# A nanobody against a bacterial DUF3293 protein

The nanobody covers a largely helical surface of its target, a bacterial DUF3293 domain-containing protein. Hydrophobic and aromatic side chains lie there among polar and charged ones, and neighbouring loops complete the site.

Target sequence: MNPVYFETHFKTPTYIKNWPNEFAIITAYATTGEVWTEERNNQADNNLKSELLKQSGWVERLIGYSPTTGHAEPGWATAISFDIACNIGQLFYQDAIYYVESNQLYVSFCDHRRFKVFVESFQARIESRL

Starting nanobody: EVQVVESGGGLVQPGGSLRLSCAASGFPSTSRPGNIGWYRQAPGNQHERVAIIKRGGEADFPDSVKGRFTISRDNAKNTGYLQMNSLKSEDTAVYYCATVIQDEYGNMYLYWGQGTQVTVSS

Predicted starting complex, target first:
Amino acid sequence: MNPVYFETHFKTPTYIKNWPNEFAIITAYATTGEVWTEERNNQADNNLKSELLKQSGWVERLIGYSPTTGHAEPGWATAISFDIACNIGQLFYQDAIYYVESNQLYVSFCDHRRFKVFVESFQARIESRL
Amino acid sequence: EVQVVESGGGLVQPGGSLRLSCAASGFPSTSRPGNIGWYRQAPGNQHERVAIIKRGGEADFPDSVKGRFTISRDNAKNTGYLQMNSLKSEDTAVYYCATVIQDEYGNMYLYWGQGTQVTVSS
Repeated sequence: MNPVYFETHFKTPTYIKNWPNEFAIITAYATTGEVWTEERNNQADNNLKSELLKQSGWVERLIGYSPTTGHAEPGWATAISFDIACNIGQLFYQDAIYYVESNQLYVSFCDHRRFKVFVESFQARIESRL
Repeated sequence: EVQVVESGGGLVQPGGSLRLSCAASGFPSTSRPGNIGWYRQAPGNQHERVAIIKRGGEADFPDSVKGRFTISRDNAKNTGYLQMNSLKSEDTAVYYCATVIQDEYGNMYLYWGQGTQVTVSS
């Protein structure tokens, strides 16, 4: 698994007071090593949001970024099960998704290798100040 | 208007076989199907992944169906196929096809079929 997945931090454009006990974080942006236009990334992002809204009544904007490089990718936080999150990530060509359970942040491959690998406490990785 | 339609479901005895088809149509000639996935849902359960196939033919399966199910696609017909062998009562579910359509700009659109019933029963 790419070590970069373990460095990711998150921020929100909107203050979120009550996080669900379980939720996924999924992006539709181009995978590592690919470069897409802004329009293509935005369309993939909107299409992902639309699919997540069919699965859950709770979908919130979340931005994943590297504190080392500053690289940032918009994504979505959504209250769906781990298996559903991996299925959607895989359909949207994602190598991995993040999952949060009881304030513990995990990363997982989306395919048959799916297995929650502990990263850190979610609260230690989320910045709420925008 | 884009349509994704499953077919091939039915009633079969344990140990039997069925072949499901997933046909995508109604998209512009400049668009094409990408990933095709099969998911199933029994009453009271969430969707379970059954198979997915990339446009190039690479497939992925959960352990529950490995060795019993195979997946293929005919890109000229925009159709995916799920071959289900050695069927068990626990395979009884509604089977849904999901197809990602990519346009010429790389935008991805996910479409679900309406589902086809598979019943494995004596």

Each chain is numbered sequentially, without an antibody numbering scheme. At the start, the binder's CDR1 loop meets target Q90, L91 and Y93, while CDR2 meets Q90, L91, D111 and H112. CDR3 runs along the target helix bearing R40, Q43, N47 and E51, and framework residues also join the interface.

Nothing here is measured in a laboratory: structures and outcomes alike are computed. Each variant is compared with the working design, the best one up to that point.

## Y109L

The Y109L variant is predicted to underperform the working design by a wide margin. The original tyrosine, in CDR3, rests against target N47. Leucine replaces its ring and hydroxyl with a branched hydrocarbon, which may suit this polar neighbour poorly. The variant cannot be placed reliably on the target, so its new contacts are unknown.

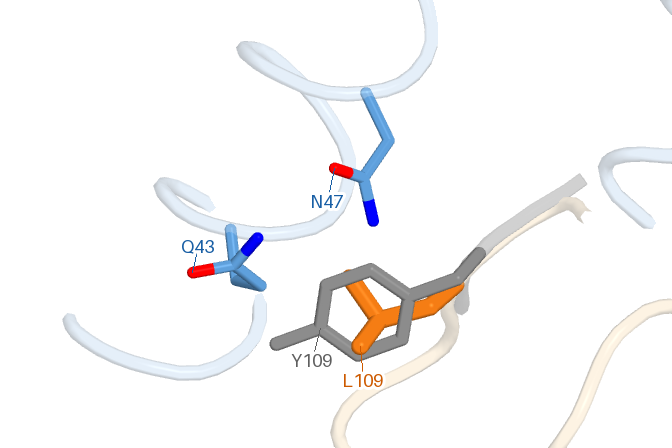
Y109L near target Q43 and N47, with the old side chain in gray, the new one in orange and target residues in blue. The close-ups each come from a single predicted structure, whose polar contacts are dashed; the text counts only contacts that most of the models share.

## I52F

I52F is likely to be highly beneficial for binding, according to the prediction. Both side chains at this CDR2 position lie against target Q90 and L91, but the broader phenylalanine ring plausibly covers them more fully. Elsewhere, the backbone of binder M108 gains a hydrogen bond to target Q43. The change enters the working design.

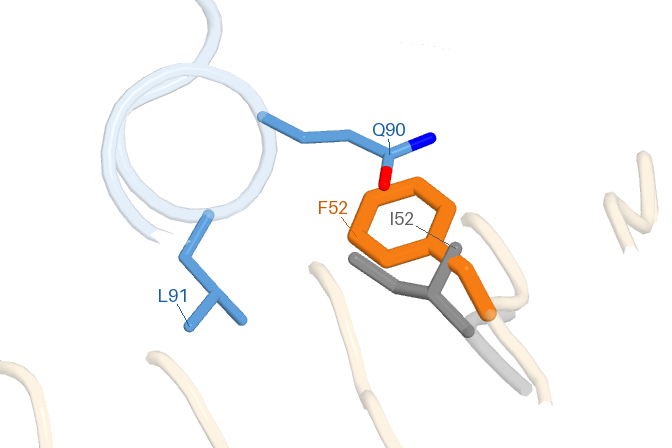
I52F beside target Q90 and L91.

## M108L

For the M108L variant, predicted affinity falls. The CDR3 methionine lies against target W36 and Y93, with backbone hydrogen bonds to Q43 and N47. Leucine keeps Y93 and N47 and adds F92, but loses W36 and Q43, while several contacts shift elsewhere. The longer, more flexible methionine may span these aromatic residues better, and it stays.

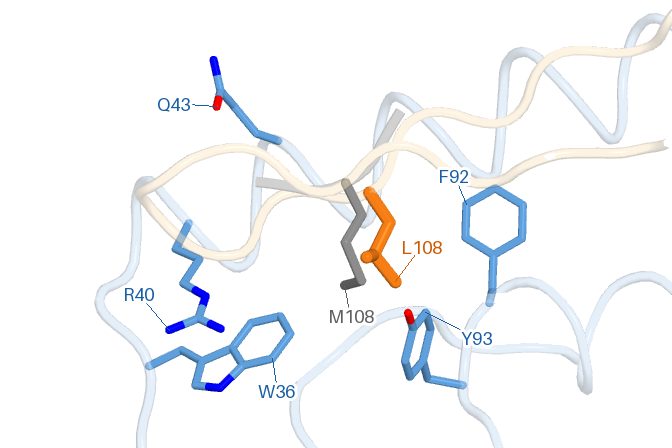
M108L among target W36, R40, Q43, F92 and Y93.

## Y109E

Y109E is estimated to leave binding about unchanged. The tyrosine, which now leans on target Q43, gives way to a glutamate that only grazes N47. Binder N35 loses its hydrogen bonds to the backbone of target Q90 and L91, and binder M108 loses its bond to Q43. These losses do not explain the level result, and tyrosine is retained.

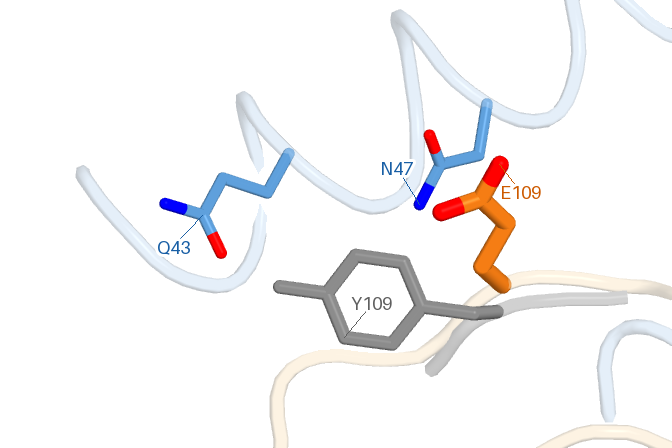
Y109E beside target Q43 and N47.

## Y109G

It would seem that Y109G leaves predicted affinity lower. Glycine gives up the contact with target Q43 and scarcely reaches N47. Binder M108 gains target A44 but loses its bond to Q43, and binder N35 loses its bond to L91. Since glutamate is tolerated with similar losses, the cost may come from a more flexible CDR3 backbone.

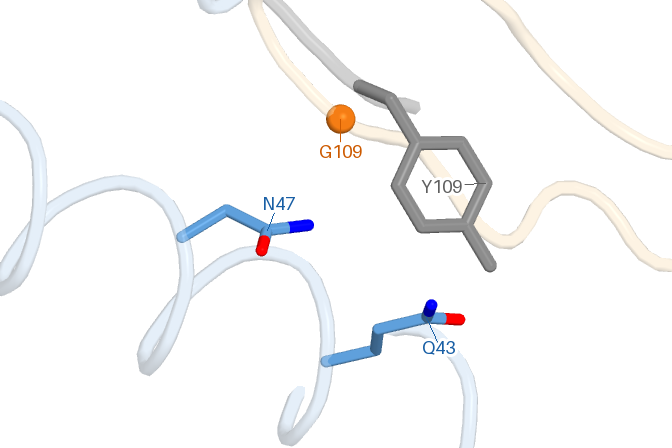
Y109G beside target Q43 and N47.

## I36L

The takeaway for I36L is that modelled binding improves. Neither isoleucine nor leucine at this CDR1 position keeps a consistent contact with the target, so contacts do not explain the gain. Moving the side chain's branch point might alter packing within the nanobody, next to binder N35. L36 joins F52 in the working design.

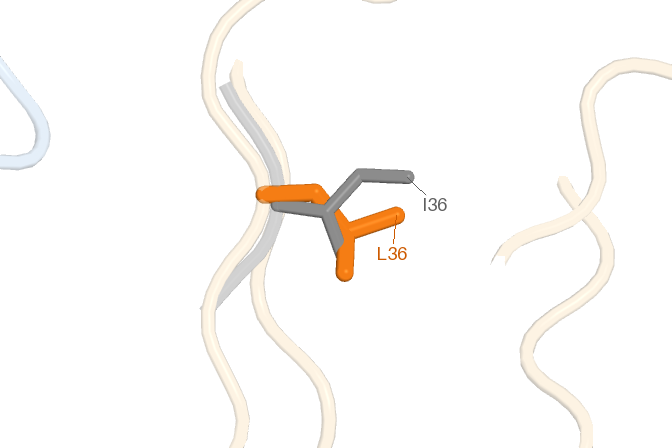
I36L, with no target residue near enough to be drawn.

## D60S

Against the working design, D60S is predicted to perform far worse. The CDR2 aspartate hydrogen-bonds to target Q90 and H112, including the H112 backbone, and lies against D111 despite their like charges. Serine only brushes Q90 and H112, and binder N35 loses its bond to target L91. A short hydroxyl side chain apparently cannot replace the carboxylate in this network.

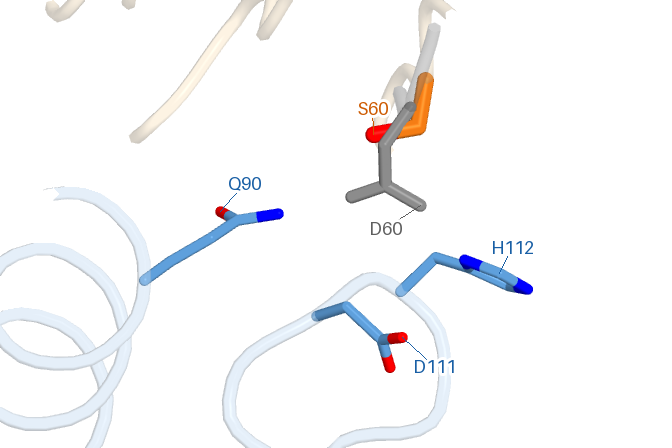
D60S with target Q90, D111 and H112.

## L110D

L110D is expected to be severely detrimental to binding. This CDR3 leucine nestles against target E51, L91 and F92, whereas the aspartate variant has no dependable bound arrangement. A carboxylate here would probably shed water to meet hydrophobic side chains while also facing the negative charge of E51.

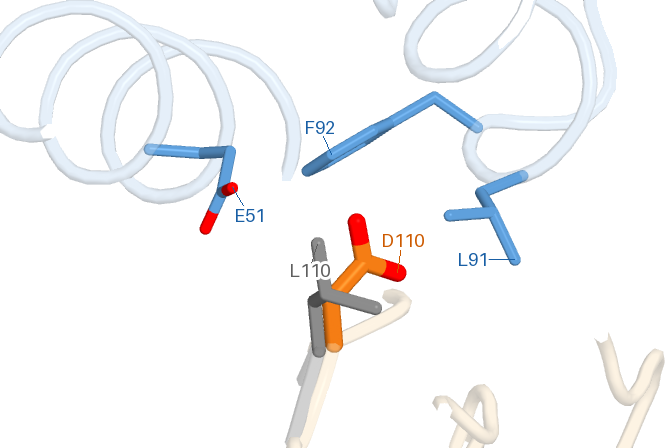
L110D laid onto the earlier design's pose, with target E51, L91 and F92.

## D60H

For the D60H variant, computed affinity falls sharply, and the geometry of the complex becomes uncertain. Histidine removes the negative charge beside target D111 and can form hydrogen bonds. Its larger ring, however, presumably cannot reproduce the bonds that aspartate makes to target Q90 and H112.

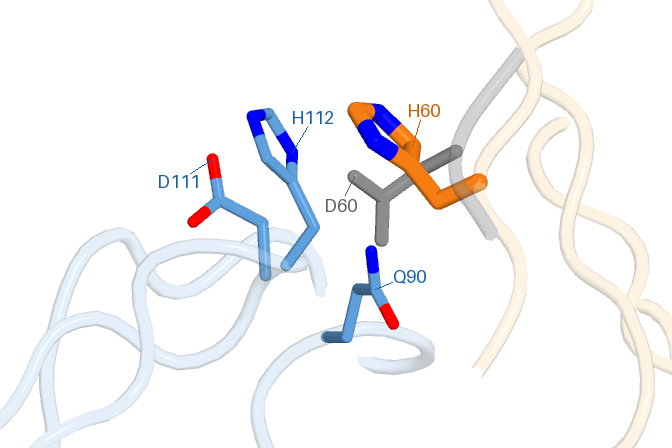
D60H with target Q90, D111 and H112.

## L110H

L110H is estimated to diminish binding greatly. No trustworthy complex emerges to show what replaces leucine's contacts with target E51, L91 and F92. Histidine is usually uncharged, so repulsion alone cannot account for both results at this position. Loss of a well-fitting nonpolar side chain is the likelier common cause.

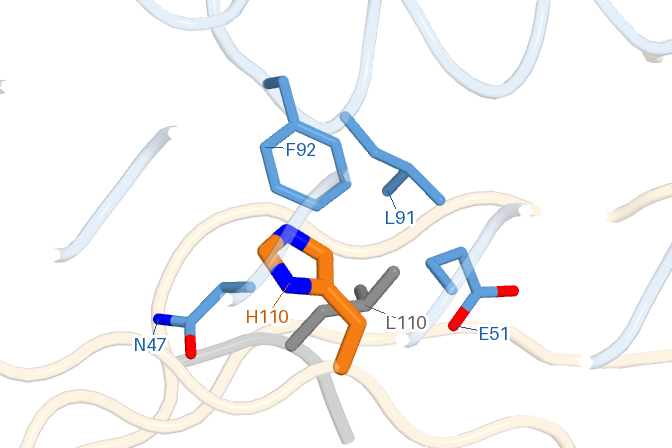
L110H among target N47, E51, L91 and F92.

## D60T

D60T appears to leave modelled affinity much lower. Threonine still rests against target H112 but makes none of aspartate's hydrogen bonds, and binder N35 again loses its bond to target L91. Simple contact with H112 seems a poor substitute for polar pairing.

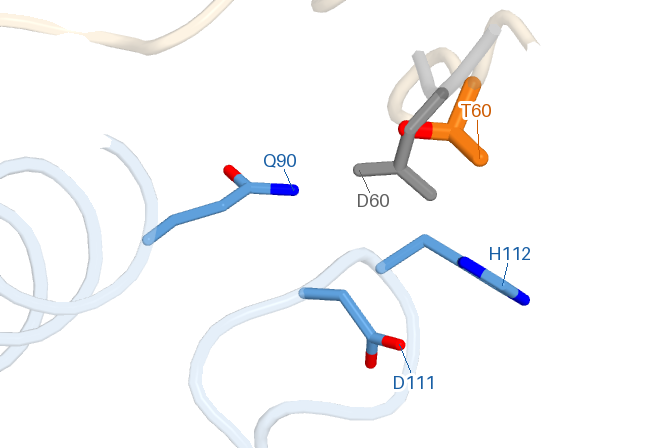
D60T with target Q90, D111 and H112.

## G37P

For G37P, the upshot is that predicted binding deteriorates badly. The CDR1 glycine makes only glancing contact with target L91, and the proline variant cannot be positioned with confidence. Proline adds bulk, restricts the backbone and removes an amide hydrogen, any of which could disturb this segment.

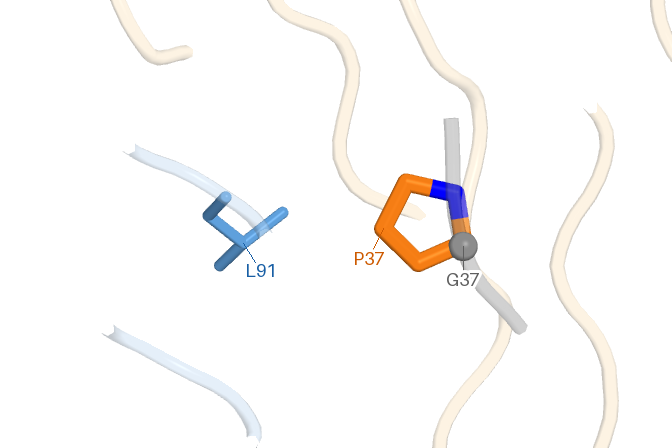
G37P next to target L91.

## G37T

The G37T variant is computed to fall far short of the working design. Glycine's light contact with target L91 again gives way to an uncertain complex. Threonine lacks proline's ring, so the shared outcome suggests either too little room for a side chain or a backbone shape that favors glycine.

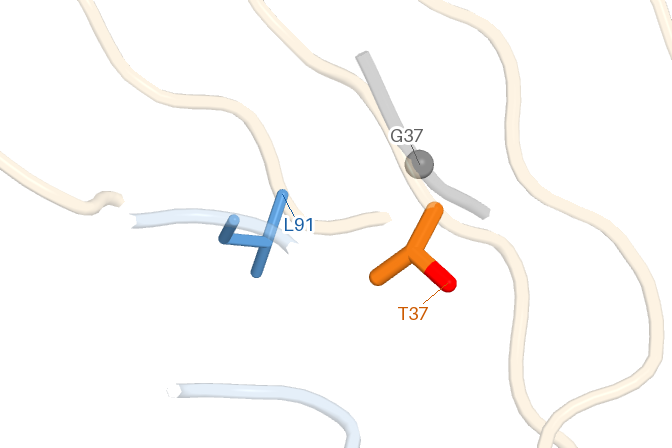
G37T next to target L91.

## F52I

F52I, which restores the starting CDR2 residue, is predicted to be strongly detrimental to binding. Isoleucine still meets target Q90 and L91, but binder N35 loses its bond to the L91 backbone. The preference for phenylalanine thus persists with binder L36 present, consistent with the ring fitting the same neighbours better.

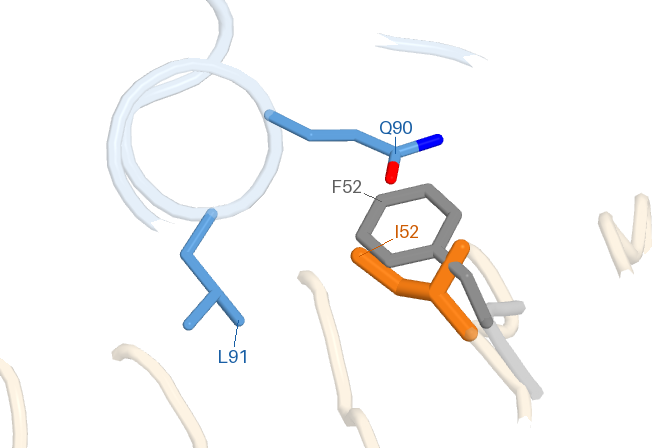
F52I beside target Q90 and L91.

## Y109E with L36 present

For Y109E in the current working design, predicted affinity rises. Tyrosine here only skims target Q43 and N47, whereas glutamate settles against N47. Binder Q102 also gains packing and a hydrogen bond with target Y93, and the hydrogen-bond losses seen earlier do not recur. The same change is neutral before I36L, which suggests that its value depends on the surrounding sequence. E109 is carried forward.

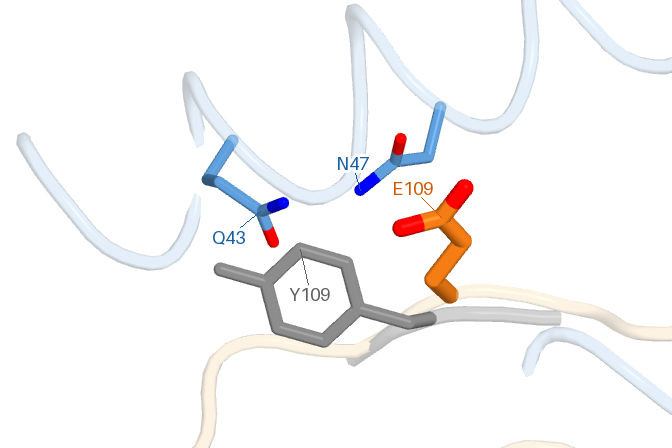
Y109E beside target Q43 and N47.

## D60Y

D60Y is estimated to weaken binding drastically, and it yields no reliable placement on the target. Tyrosine is probably too large for the space where aspartate bonds to target Q90 and H112. Like serine, threonine and histidine, it also lacks the carboxylate on which that network seems to depend.

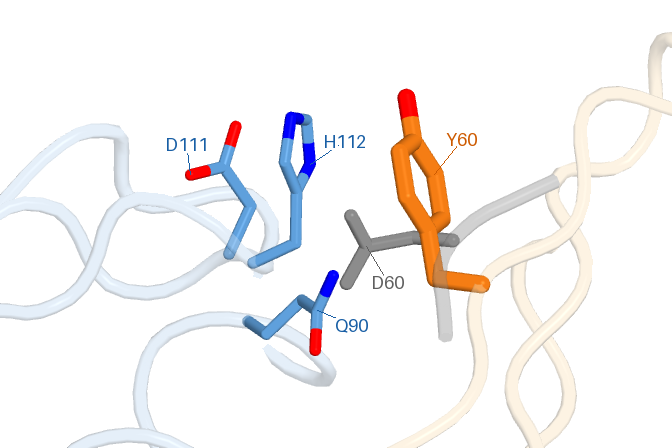
D60Y with target Q90, D111 and H112.

## L36Q

It would seem that L36Q leaves computed affinity about where it was. Leucine now lightly touches target L91, as does glutamine, so polarity here may matter little to the interface. Binder A98 and W112 gain packing against target L91 and E51 respectively, while binder N35 and E109 lose theirs against L91 and N47. Leucine remains in the working design.

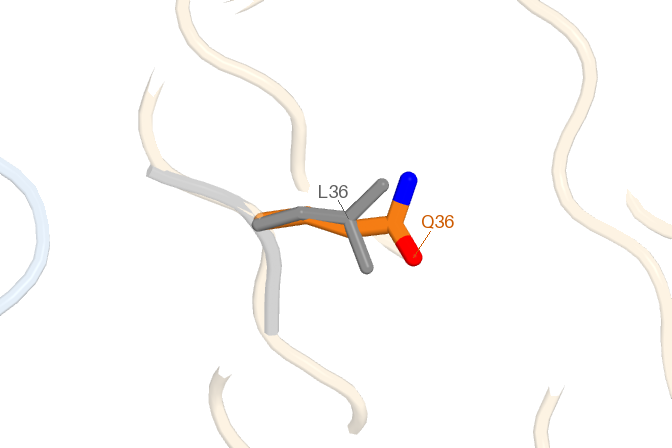
L36Q, with no target residue near enough to be drawn.

## Q102L

The takeaway for Q102L is that predicted binding holds steady. The CDR3 glutamine both lies against target Y93 and hydrogen-bonds to it, while leucine keeps only the packing. Binder E109 also loses its packing against target N47. Either these interactions are worth little or nonpolar contact with the ring compensates. The change is not kept.

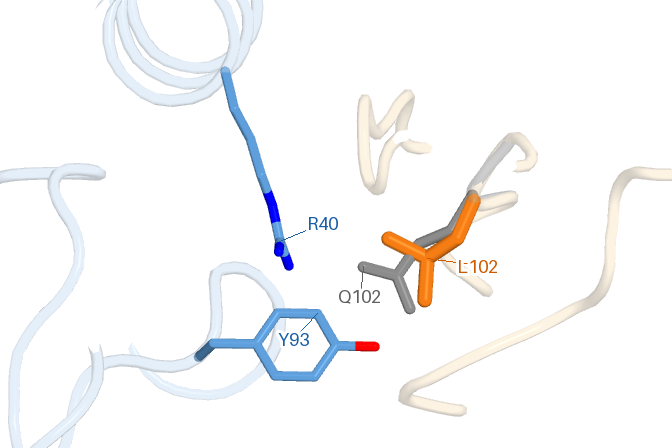
Q102L near target R40 and Y93.

## I36L, I52F and Y109E together

The best design overall combines I36L, I52F and Y109E. It is predicted to bind far better than the starting nanobody, and its interface is modelled with confidence.

Final sequence: EVQVVESGGGLVQPGGSLRLSCAASGFPSTSRPGNLGWYRQAPGNQHERVAFIKRGGEADFPDSVKGRFTISRDNAKNTGYLQMNSLKSEDTAVYYCATVIQDEYGNMELYWGQGTQVTVSS

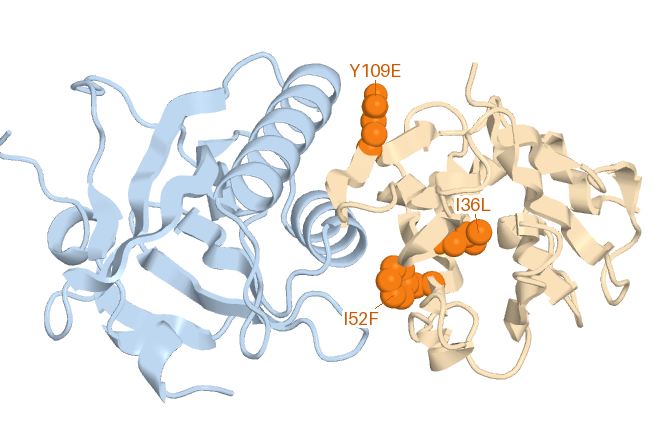
The whole final complex, with the target in pale blue, the binder in pale orange and the side chains changed by I36L, I52F and Y109E as orange spheres.

## What this target wants from a binder

The predictions favor close, nonpolar coverage around target L91. That means an aromatic phenylalanine at binder position 52, against Q90 and L91, and leucine at 110, against E51, L91 and F92. Methionine is preferred to leucine at binder position 108, where it reaches target W36 as well as Y93.

The polar requirements look equally specific. Aspartate is favored at binder position 60, bonding to target Q90 and H112 even with D111 close by. Binder N35 bonds to the target backbone at Q90 and L91, although no variant tests it directly. Glutamate is favored at binder position 109 once leucine occupies 36. There is some latitude at binder positions 36 and 102, where leucine and glutamine perform about equally.

The changes to avoid in the binder, on these predictions, are replacing G37 or D60, putting a charged or polar residue at 110, returning to isoleucine at 52, and placing leucine or glycine at 109.